# Fitting a Minibinder to a Ferritin-Like Protein

How do you get a small protein to grip a surface made largely of helices? Their backbone hydrogen bonds are mostly spoken for, so much of the work falls to side chains. This site offers a mixture of aromatic rings, small hydrocarbon groups and polar residues. Covering the greasy parts frees water, but covering a polar group costs energy unless it finds a new partner.

Our target is a ferritin-like diiron domain-containing protein from Actinomycetes: MGTVGQEIVGIHAEEIIDLLNQGIAAELNDAYRYLLLSKLASGIHSGPVADLFARTAADEWHHVGMLMDRVVQLGGEPMTGPADAAGRSYVDYRPPPADPTDVPAMLADSLAGERAAIRFYRTLFEKTRDIDPITAEIARRALADEIGDEDDLERLQTGRPDR

Our starting design is a helical minibinder of 79 residues: DDDDDDDELEEALDEFVARIREKFKDPDTSEDELEEALIALFGLLVELAKGGGKEEADRLWAEMMKEYREALEKRKKRR

Here is the predicted structure of the unmutated complex.
């Protein structure tokens, strides 16, 4: 933990740490949800959908790491635990559809989640751009990933070829 | 409610955690496999927390994430 690095953020650190932990909670829930969806889609021969869900789970997991590292750098507690993840997340957890073959529902629910993530990372970027450039850069990177995920999901939802 | 149900869940969780720890030590286990295991563990611990084991779930999660992060650091040092 760097002393000068924390002094740059100053009195805003607690608010930023809270936002980062909200993001961690949502990303953990999303990583788990996408892993489950990947397995369900694979089991019904929906290979391109299963591949997208698996890659997205890995991306969400990568975001967990980036956010946790930043919380530690700011001197905060890096963990949203399993007990609080639903309550701490900025968006409600949506379990996989009751019908495990309902790919349209998987895509629609995932799109809703990605759009919430886009709004969250946009907000994090705006709140940090002038006071915490490191968190702002993390937010910008995550935002780019979430926008790409929305685009990929929309393509599958409309039946258009990927690319 | 039968106390045996709680014991069976805890034993299954202990076995799953032990398998994950073996993966941490095995250099041939891919990072993707480690990620999938930790993601699955998170889901199981959410269910444990819903069943009343909130402190245990959070404590175990924190411990396993620390071990996971240490395993990743060891792999980075080998580069």
């Amino acid at each position: 933990m760097g002393t000068v690095g924390q002094e740059i953020v100053g009195i805003h650190a607690e608010e930023i740490i809270d936002l980062l932990n909200q993001g961690i909670a949502a990303e953990l829930n999303d990583a788990y949800r996408y892993l489950l969806l990947s397995k369900l889609a694979s089991g019904i021969h929906s290979g391109p959908v299963a591949d997208l869900f698996a890659r997205t789970a890995a991306d969400e997991w990568h975001h967990v790491g980036m956010l946790m590292d930043r919380v530690v750098q700011l001197g905060g507690e890096p963990m949203t635990g399993p007990a609080d993840a639903a309550g701490r997340s900025y968006v409600d957890y949506r379990p996989p559809p009751a019908d495990p073959t309902d790919v349209p529902a998987m895509l629609a629910d995932s799109l809703a989640g990605e759009r919430a993530a886009i709004r969250f990372y946009r907000t994090l970027f705006e709140k940090t751009r002038d006071i915490d450039p490191i968190t702002a850069e993390i937010a910008r990177r995550a935002l780019a990933d979430e926008i790409g995920d929305e685009d990929d999901l929309e393509r599958l939802q409309t039946g258009r070829p990927d690319r | 409610d039968d106390d045996d149900d709680d014991d069976e869940l805890e034993e299954a969780l202990d076995e799953f955690v032990a398998r994950i720890r073996e993966k941490f030590k095995d250099p041939d286990t891919s990072e993707d496999e480690l990620e999938e295991a930790l993601i699955a563990l998170f889901g199981l611990l959410v269910e444990l927390a819903k069943g009343g084991g909130k402190e245990e779930a959070d404590r175990l999660w924190a411990e396993m994430m620390k071990e996971y992060r240490e395993a990743l650091e060891k792999r980075k040092k080998r580069r």

The structures and binding effects we discuss are computed predictions, and experiments might tell a different story. The binder meets the target with its second and third helices. Each candidate is made from the best design so far, which we call the incumbent, and is compared with it. All substitutions are in the binder.

## 1. E35P and L38F

We begin in helix 2 with E35P and L38F, and predicted affinity falls. Both positions touch the target's Trp61 before and after, so the contacts alone don't explain it. Proline can strain a helix, and phenylalanine may fit poorly in a leucine's space, but we cannot separate the two effects. The starting design remains the incumbent.

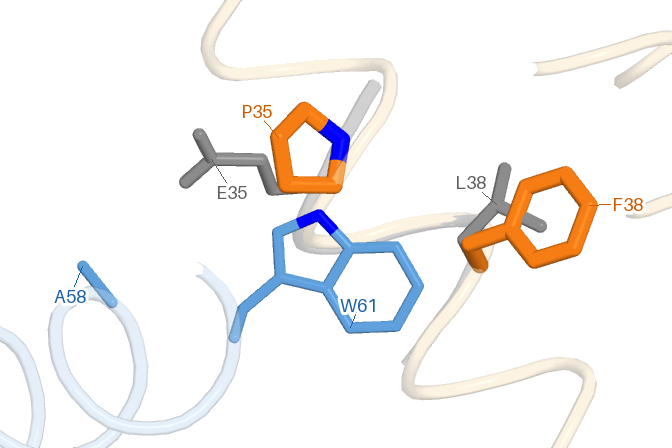
E35P and L38F beside target Ala58 and Trp61, with old side chains in gray, new ones in orange and target residues in blue. Each close-up shows one of several predicted models, with close polar atoms joined by dashes; some don't hold up in repeat predictions, and the text doesn't count them.

## 2. K54I and Y68F

In helix 3, the pair K54I and Y68F is expected to hurt badly. In the incumbent, Lys54 rests against the target's Ala83, while Tyr68 both touches and hydrogen-bonds to the target's Trp61. The candidate cannot be placed reliably on the target, so we have no new contacts to compare. We keep neither substitution.

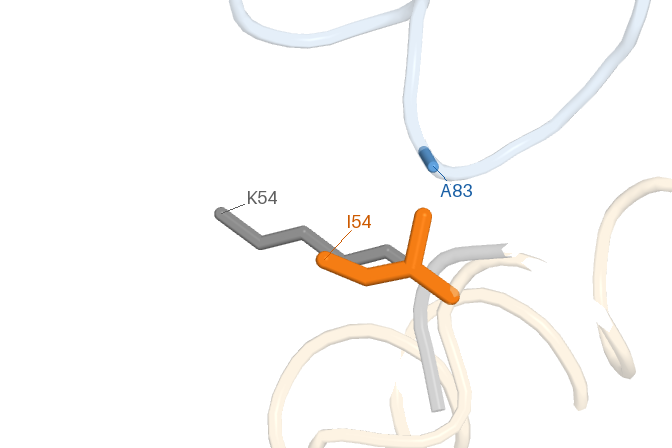
K54I, shown with target Ala83.

## 3. L45E

With L45E, predicted affinity decreases sharply. This helix 2 position lies against the target's Pro82 as either leucine or glutamate, and the binder's Trp61 even gains a contact with target Gly81. The likely trouble is that a carboxylate gives up water to sit by a nonpolar ring that offers nothing in return. Leucine stays.

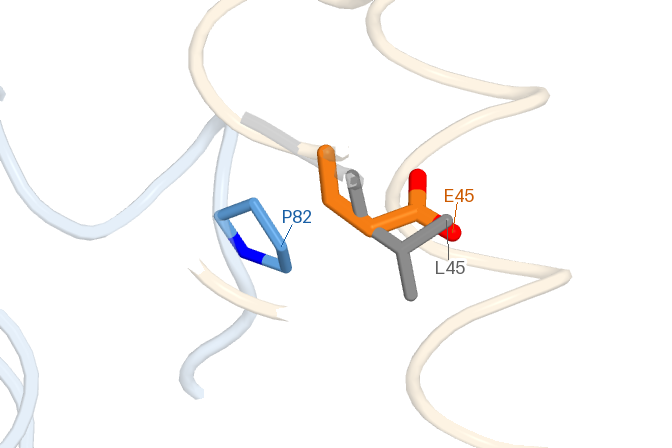
L45E next to target Pro82.

## 4. G43S and R69H

Next come G43S and R69H, and predicted affinity falls steeply. The incumbent's Gly43 only grazes target Tyr32, and its Arg69 forms a salt bridge with target Asp69. No trustworthy arrangement emerges for the new complex. Serine might crowd a tight spot, or the shorter, mostly neutral histidine might forfeit the bridge. Both are dropped.

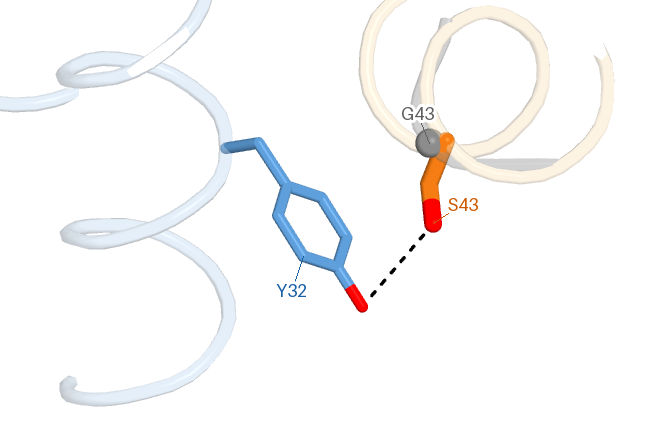
G43S, shown with target Tyr32.

## 5. L13I and K54E

Together, L13I and K54E leave predicted affinity about where it was. Position 13, in helix 1, has no lasting contact with the target in either form. Position 54 still touches target Ala83 with its charge reversed, which suggests that the positive charge is dispensable. The binder's Asp58 also no longer sits near the like-charged target Asp84, without evident benefit. The incumbent stands.

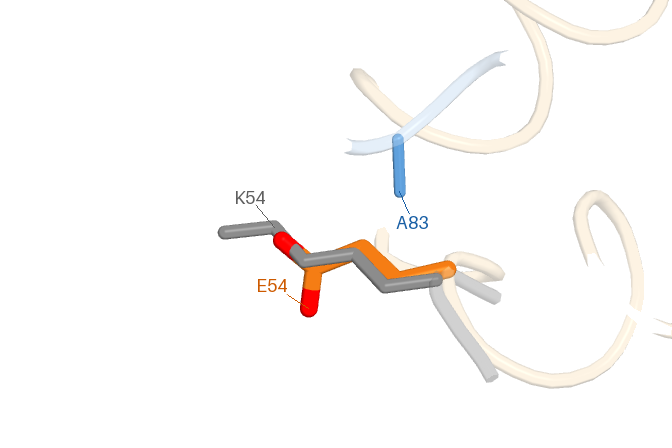
K54E beside target Ala83.

## 6. Y68F

Now take Y68F alone: predicted affinity decreases. The ring still meets the target's Trp61, but the hydrogen bond disappears with the hydroxyl, so that bond probably contributes. The loss is smaller than in candidate 2, hinting that K54I adds a cost there. We keep tyrosine.

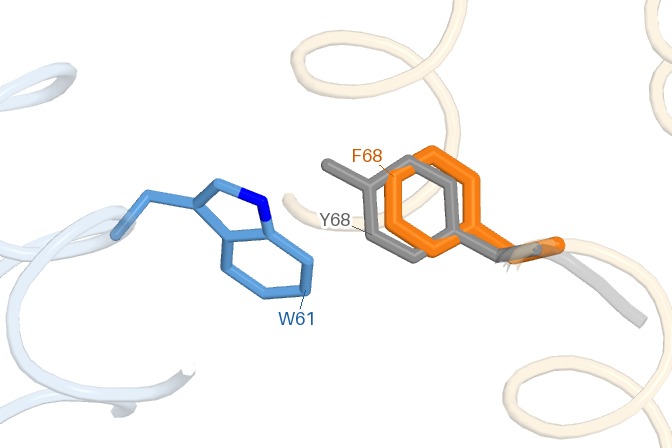
Y68F against target Trp61.

## 7. F42W

Back in helix 2 we try F42W, and predicted affinity rises. Phenylalanine lies among target Leu28, Pro82 and Ala85. Tryptophan keeps those neighbors, reaches target Gly81 and hydrogen-bonds to target Asn29. Binder Asp58 also loses its closeness to target Asp84, though that brings no evident gain in candidate 5. The likelier explanation is the indole, which offers both a wider face and an NH donor. This candidate becomes the incumbent.

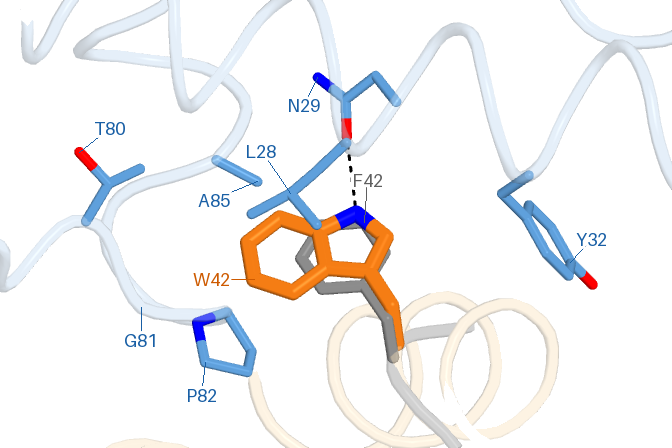
F42W among target Leu28, Asn29, Gly81, Pro82 and Ala85.

## 8. D58N

D58N is expected to make little difference. From helix 3, aspartate and asparagine both touch target Gly81 and Ala83 and hydrogen-bond to the Ala83 backbone. Apparently a neutral polar group does this job as well as a charged one. The incumbent keeps Asp58.

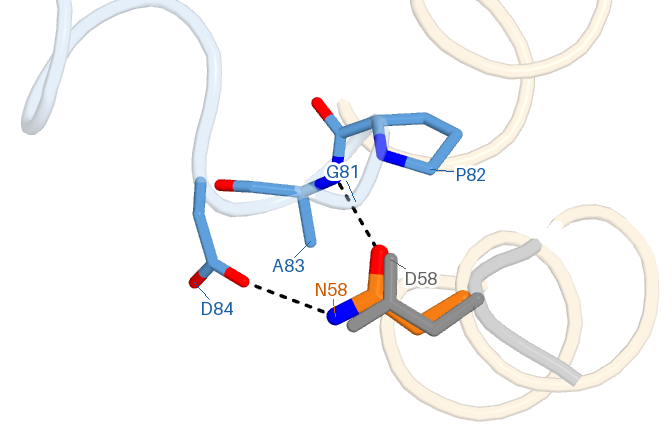
D58N near target Gly81, Pro82, Ala83 and Asp84.

## 9. W42Q

What about W42Q? Predicted affinity falls a long way. In place of tryptophan's fit against target Leu28, Asn29 and the stretch around Pro82, we get no dependable binding geometry. Glutamine can donate a hydrogen bond too, so a donor alone seems insufficient. What it lacks is the aromatic face that phenylalanine and tryptophan share. Trp42 stays.

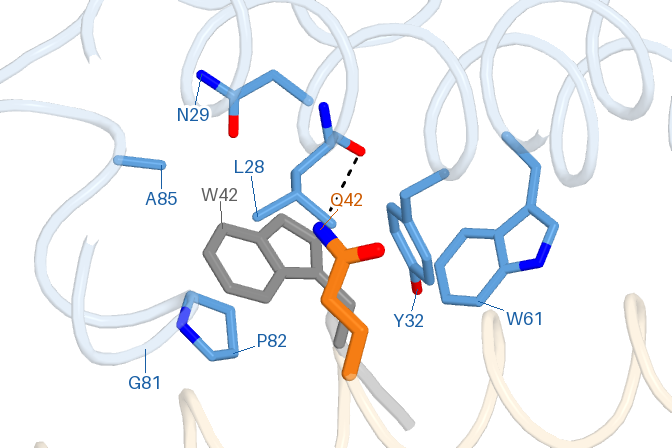
W42Q, shown with target residues including Leu28, Asn29, Pro82 and Ala85.

## 10. I39L

The substitution I39L is expected to hurt. Both isomers reach from helix 2 to target Ala31, Tyr32, Leu35 and Trp61, and the binder's Trp42 now touches Tyr32 as well. Nothing in those contacts accounts for the loss. Perhaps isoleucine, which branches closer to the backbone, fills this hydrophobic space more snugly. We retain it.

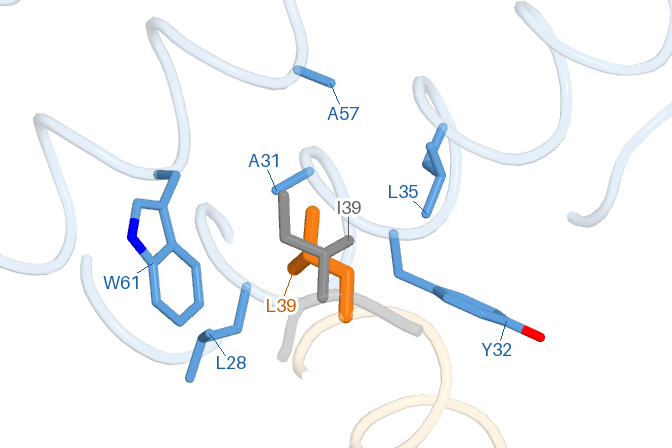
I39L among target Ala31, Tyr32, Leu35 and Trp61.

## 11. L38D and A49F

Combine L38D with A49F, and predicted affinity decreases greatly. Position 38 still meets the target's Trp61, but now presents a charge to the ring. Phenylalanine at 49 keeps target Pro82 and Ala83 and adds Ala86. Nearby, binder Lys54 loses target Ala83, while binder Asp58 gains a hydrogen bond to the target's Asp84 backbone. Stripping water from the new aspartate is a plausible cost, but so is crowding by the phenylalanine. Neither goes forward.

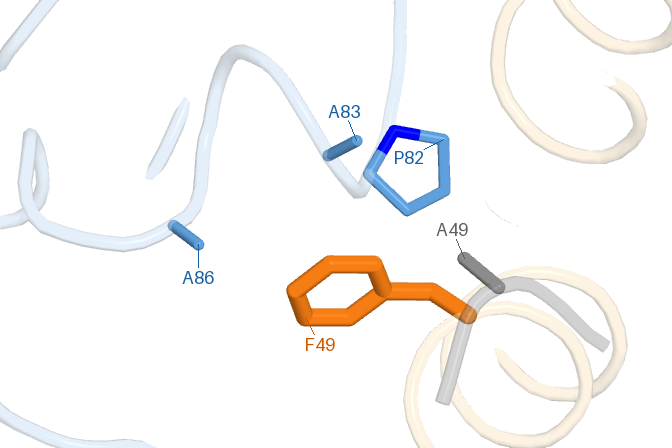
A49F beside target Pro82, Ala83 and Ala86.

## 12. E36T

With E36T, predicted affinity holds roughly steady. Threonine preserves this helix 2 position's contact with target Leu35 but gives up the salt bridge to target Lys39. That bridge may be worth little, as is common where water competes for the charges. The incumbent is unchanged.

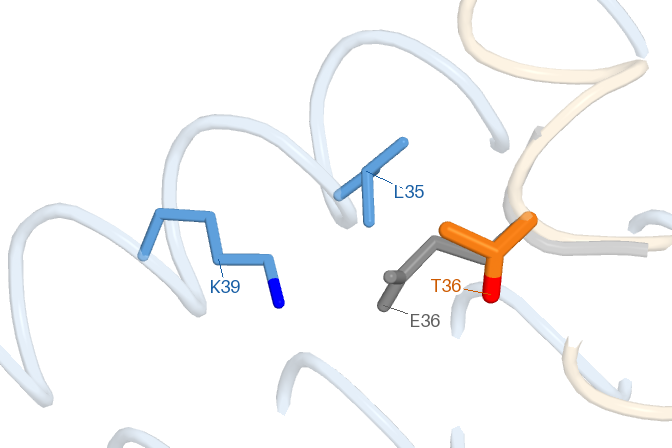
E36T near target Leu35 and Lys39.

## 13. E36K and W61F

When E36K is paired with W61F, predicted affinity falls. Lysine loses the bridge to target Lys39 and only brushes target Leu35. Notice that both chains have a Trp61: the binder's, in helix 3, touches the target's, along with target Leu28 and Pro82. Phenylalanine keeps Leu28 and Pro82 and picks up target Thr80, but loses the target's tryptophan. Either substitution could be responsible, and we discard both.

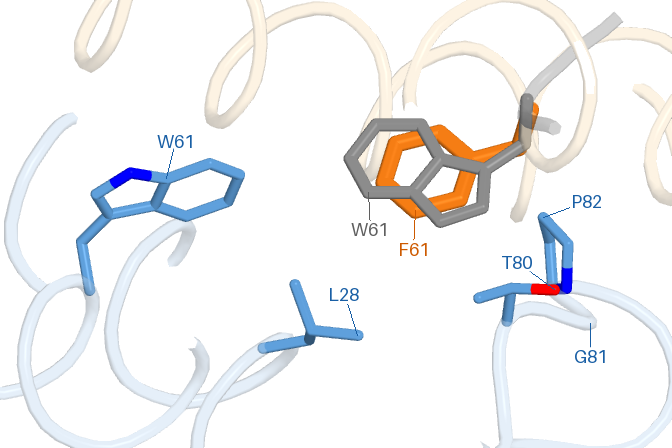
W61F among target Leu28, Trp61, Thr80 and Pro82.

## 14. L45M and A49M

Two methionines, L45M and A49M, produce no clear change in predicted affinity. Position 49 still touches target Pro82 and Ala83, but position 45 now only skims Pro82, and binder Val46 and Ala57 lose it. Meanwhile, binder Asp58 gains hydrogen bonds to target Thr80 and the Asp84 backbone. Gains and losses may simply cancel. We stay with the incumbent.

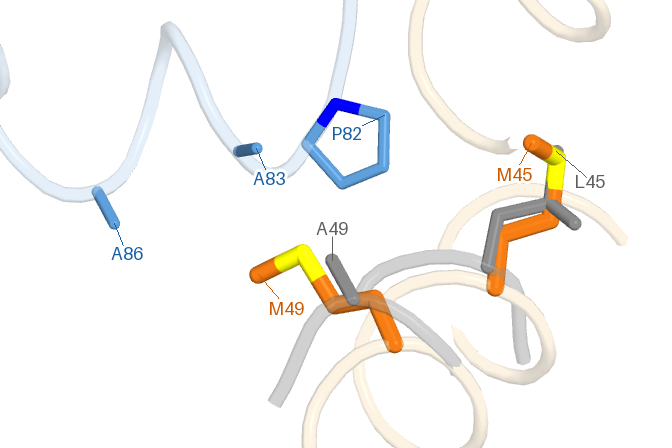
L45M and A49M near target Pro82, Ala83 and Ala86.

## 15. W61Y

On its own, W61Y is expected to hurt severely. Tyrosine retains target Leu28 and Pro82 but, like phenylalanine, fails to reach the target's Trp61. This suggests that it takes the larger indole to span those residues. The contacts don't settle why this loss exceeds that of candidate 13, though a poorly accommodated hydroxyl is possible. The binder keeps its tryptophan.

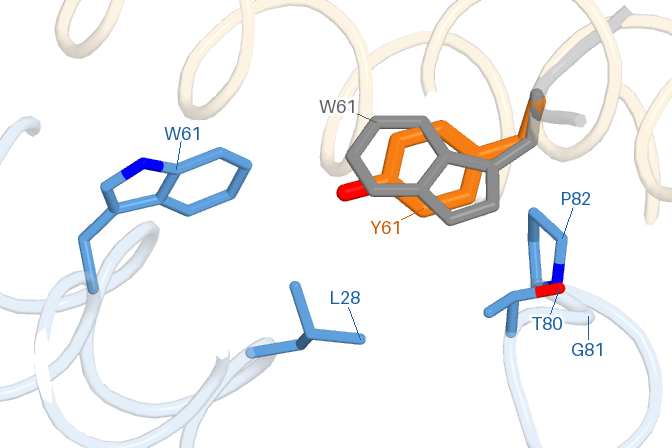
W61Y, shown with target Leu28, Trp61 and Pro82.

## 16. E35M and A40I

We introduce E35M and A40I in helix 2, and predicted affinity increases. Methionine keeps glutamate's contact with target Trp61 and extends to target Ala58. Isoleucine settles against target Leu35, which alanine hardly reaches. Each plausibly buries more nonpolar surface, but since they arrive together we cannot divide the credit. Both enter the new incumbent.

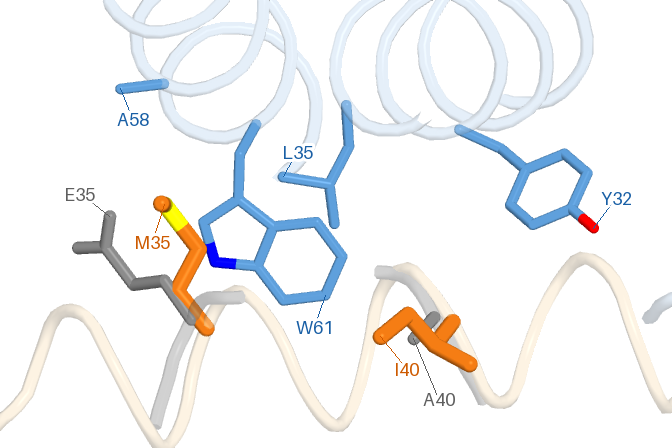
E35M and A40I with target Tyr32, Leu35, Ala58 and Trp61.

## 17. A37G

After A37G, predicted affinity is essentially the same. Neither residue makes a sustained contact with the target from this spot in helix 2. Glycine often destabilizes a helix, but no such cost is apparent here. Alanine remains.

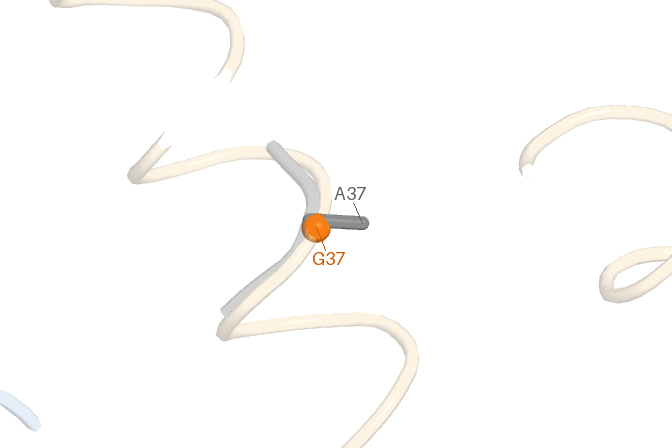
A37G, with no target residue close enough to be drawn.

## What this target asks of a binder

The best design overall is candidate 16, which carries E35M, A40I and F42W. Its predicted affinity is far above that of the start, and its interface is modelled with confidence.

Here is its sequence: DDDDDDDELEEALDEFVARIREKFKDPDTSEDELMEALIILWGLLVELAKGGGKEEADRLWAEMMKEYREALEKRKKRR

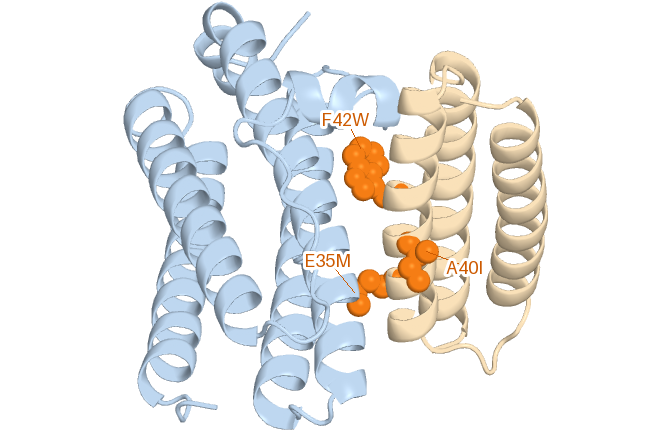
The final complex, with the target in pale blue, the binder in pale orange, and the E35M, A40I and F42W side chains as orange spheres.

So what should we take away? The predictions favor an interface built around large aromatic side chains. Tryptophan at binder position 42 covers target Leu28 and Pro82 while hydrogen-bonding to Asn29. Tryptophan at binder position 61 links that patch to the target's Trp61, which binder Tyr68 engages with both ring and hydroxyl.

Around these, the predictions favor a nonpolar face on helix 2: isoleucine rather than leucine at 39, leucines at 38 and 45, and methionine at 35 together with isoleucine at 40. Charge appears less important at binder positions 36, 54 and 58, where threonine, glutamate and asparagine, respectively, are tolerated. Binder Gly43 and Arg69 are prudent to keep, although they are only tested together.

The predictions argue against shrinking either tryptophan, removing the hydroxyl of binder Tyr68, or placing a carboxylate at position 45 and possibly 38. For this site, they favor closely fitted hydrophobic cover, with hydrogen bonds supplied by the aromatic residues themselves.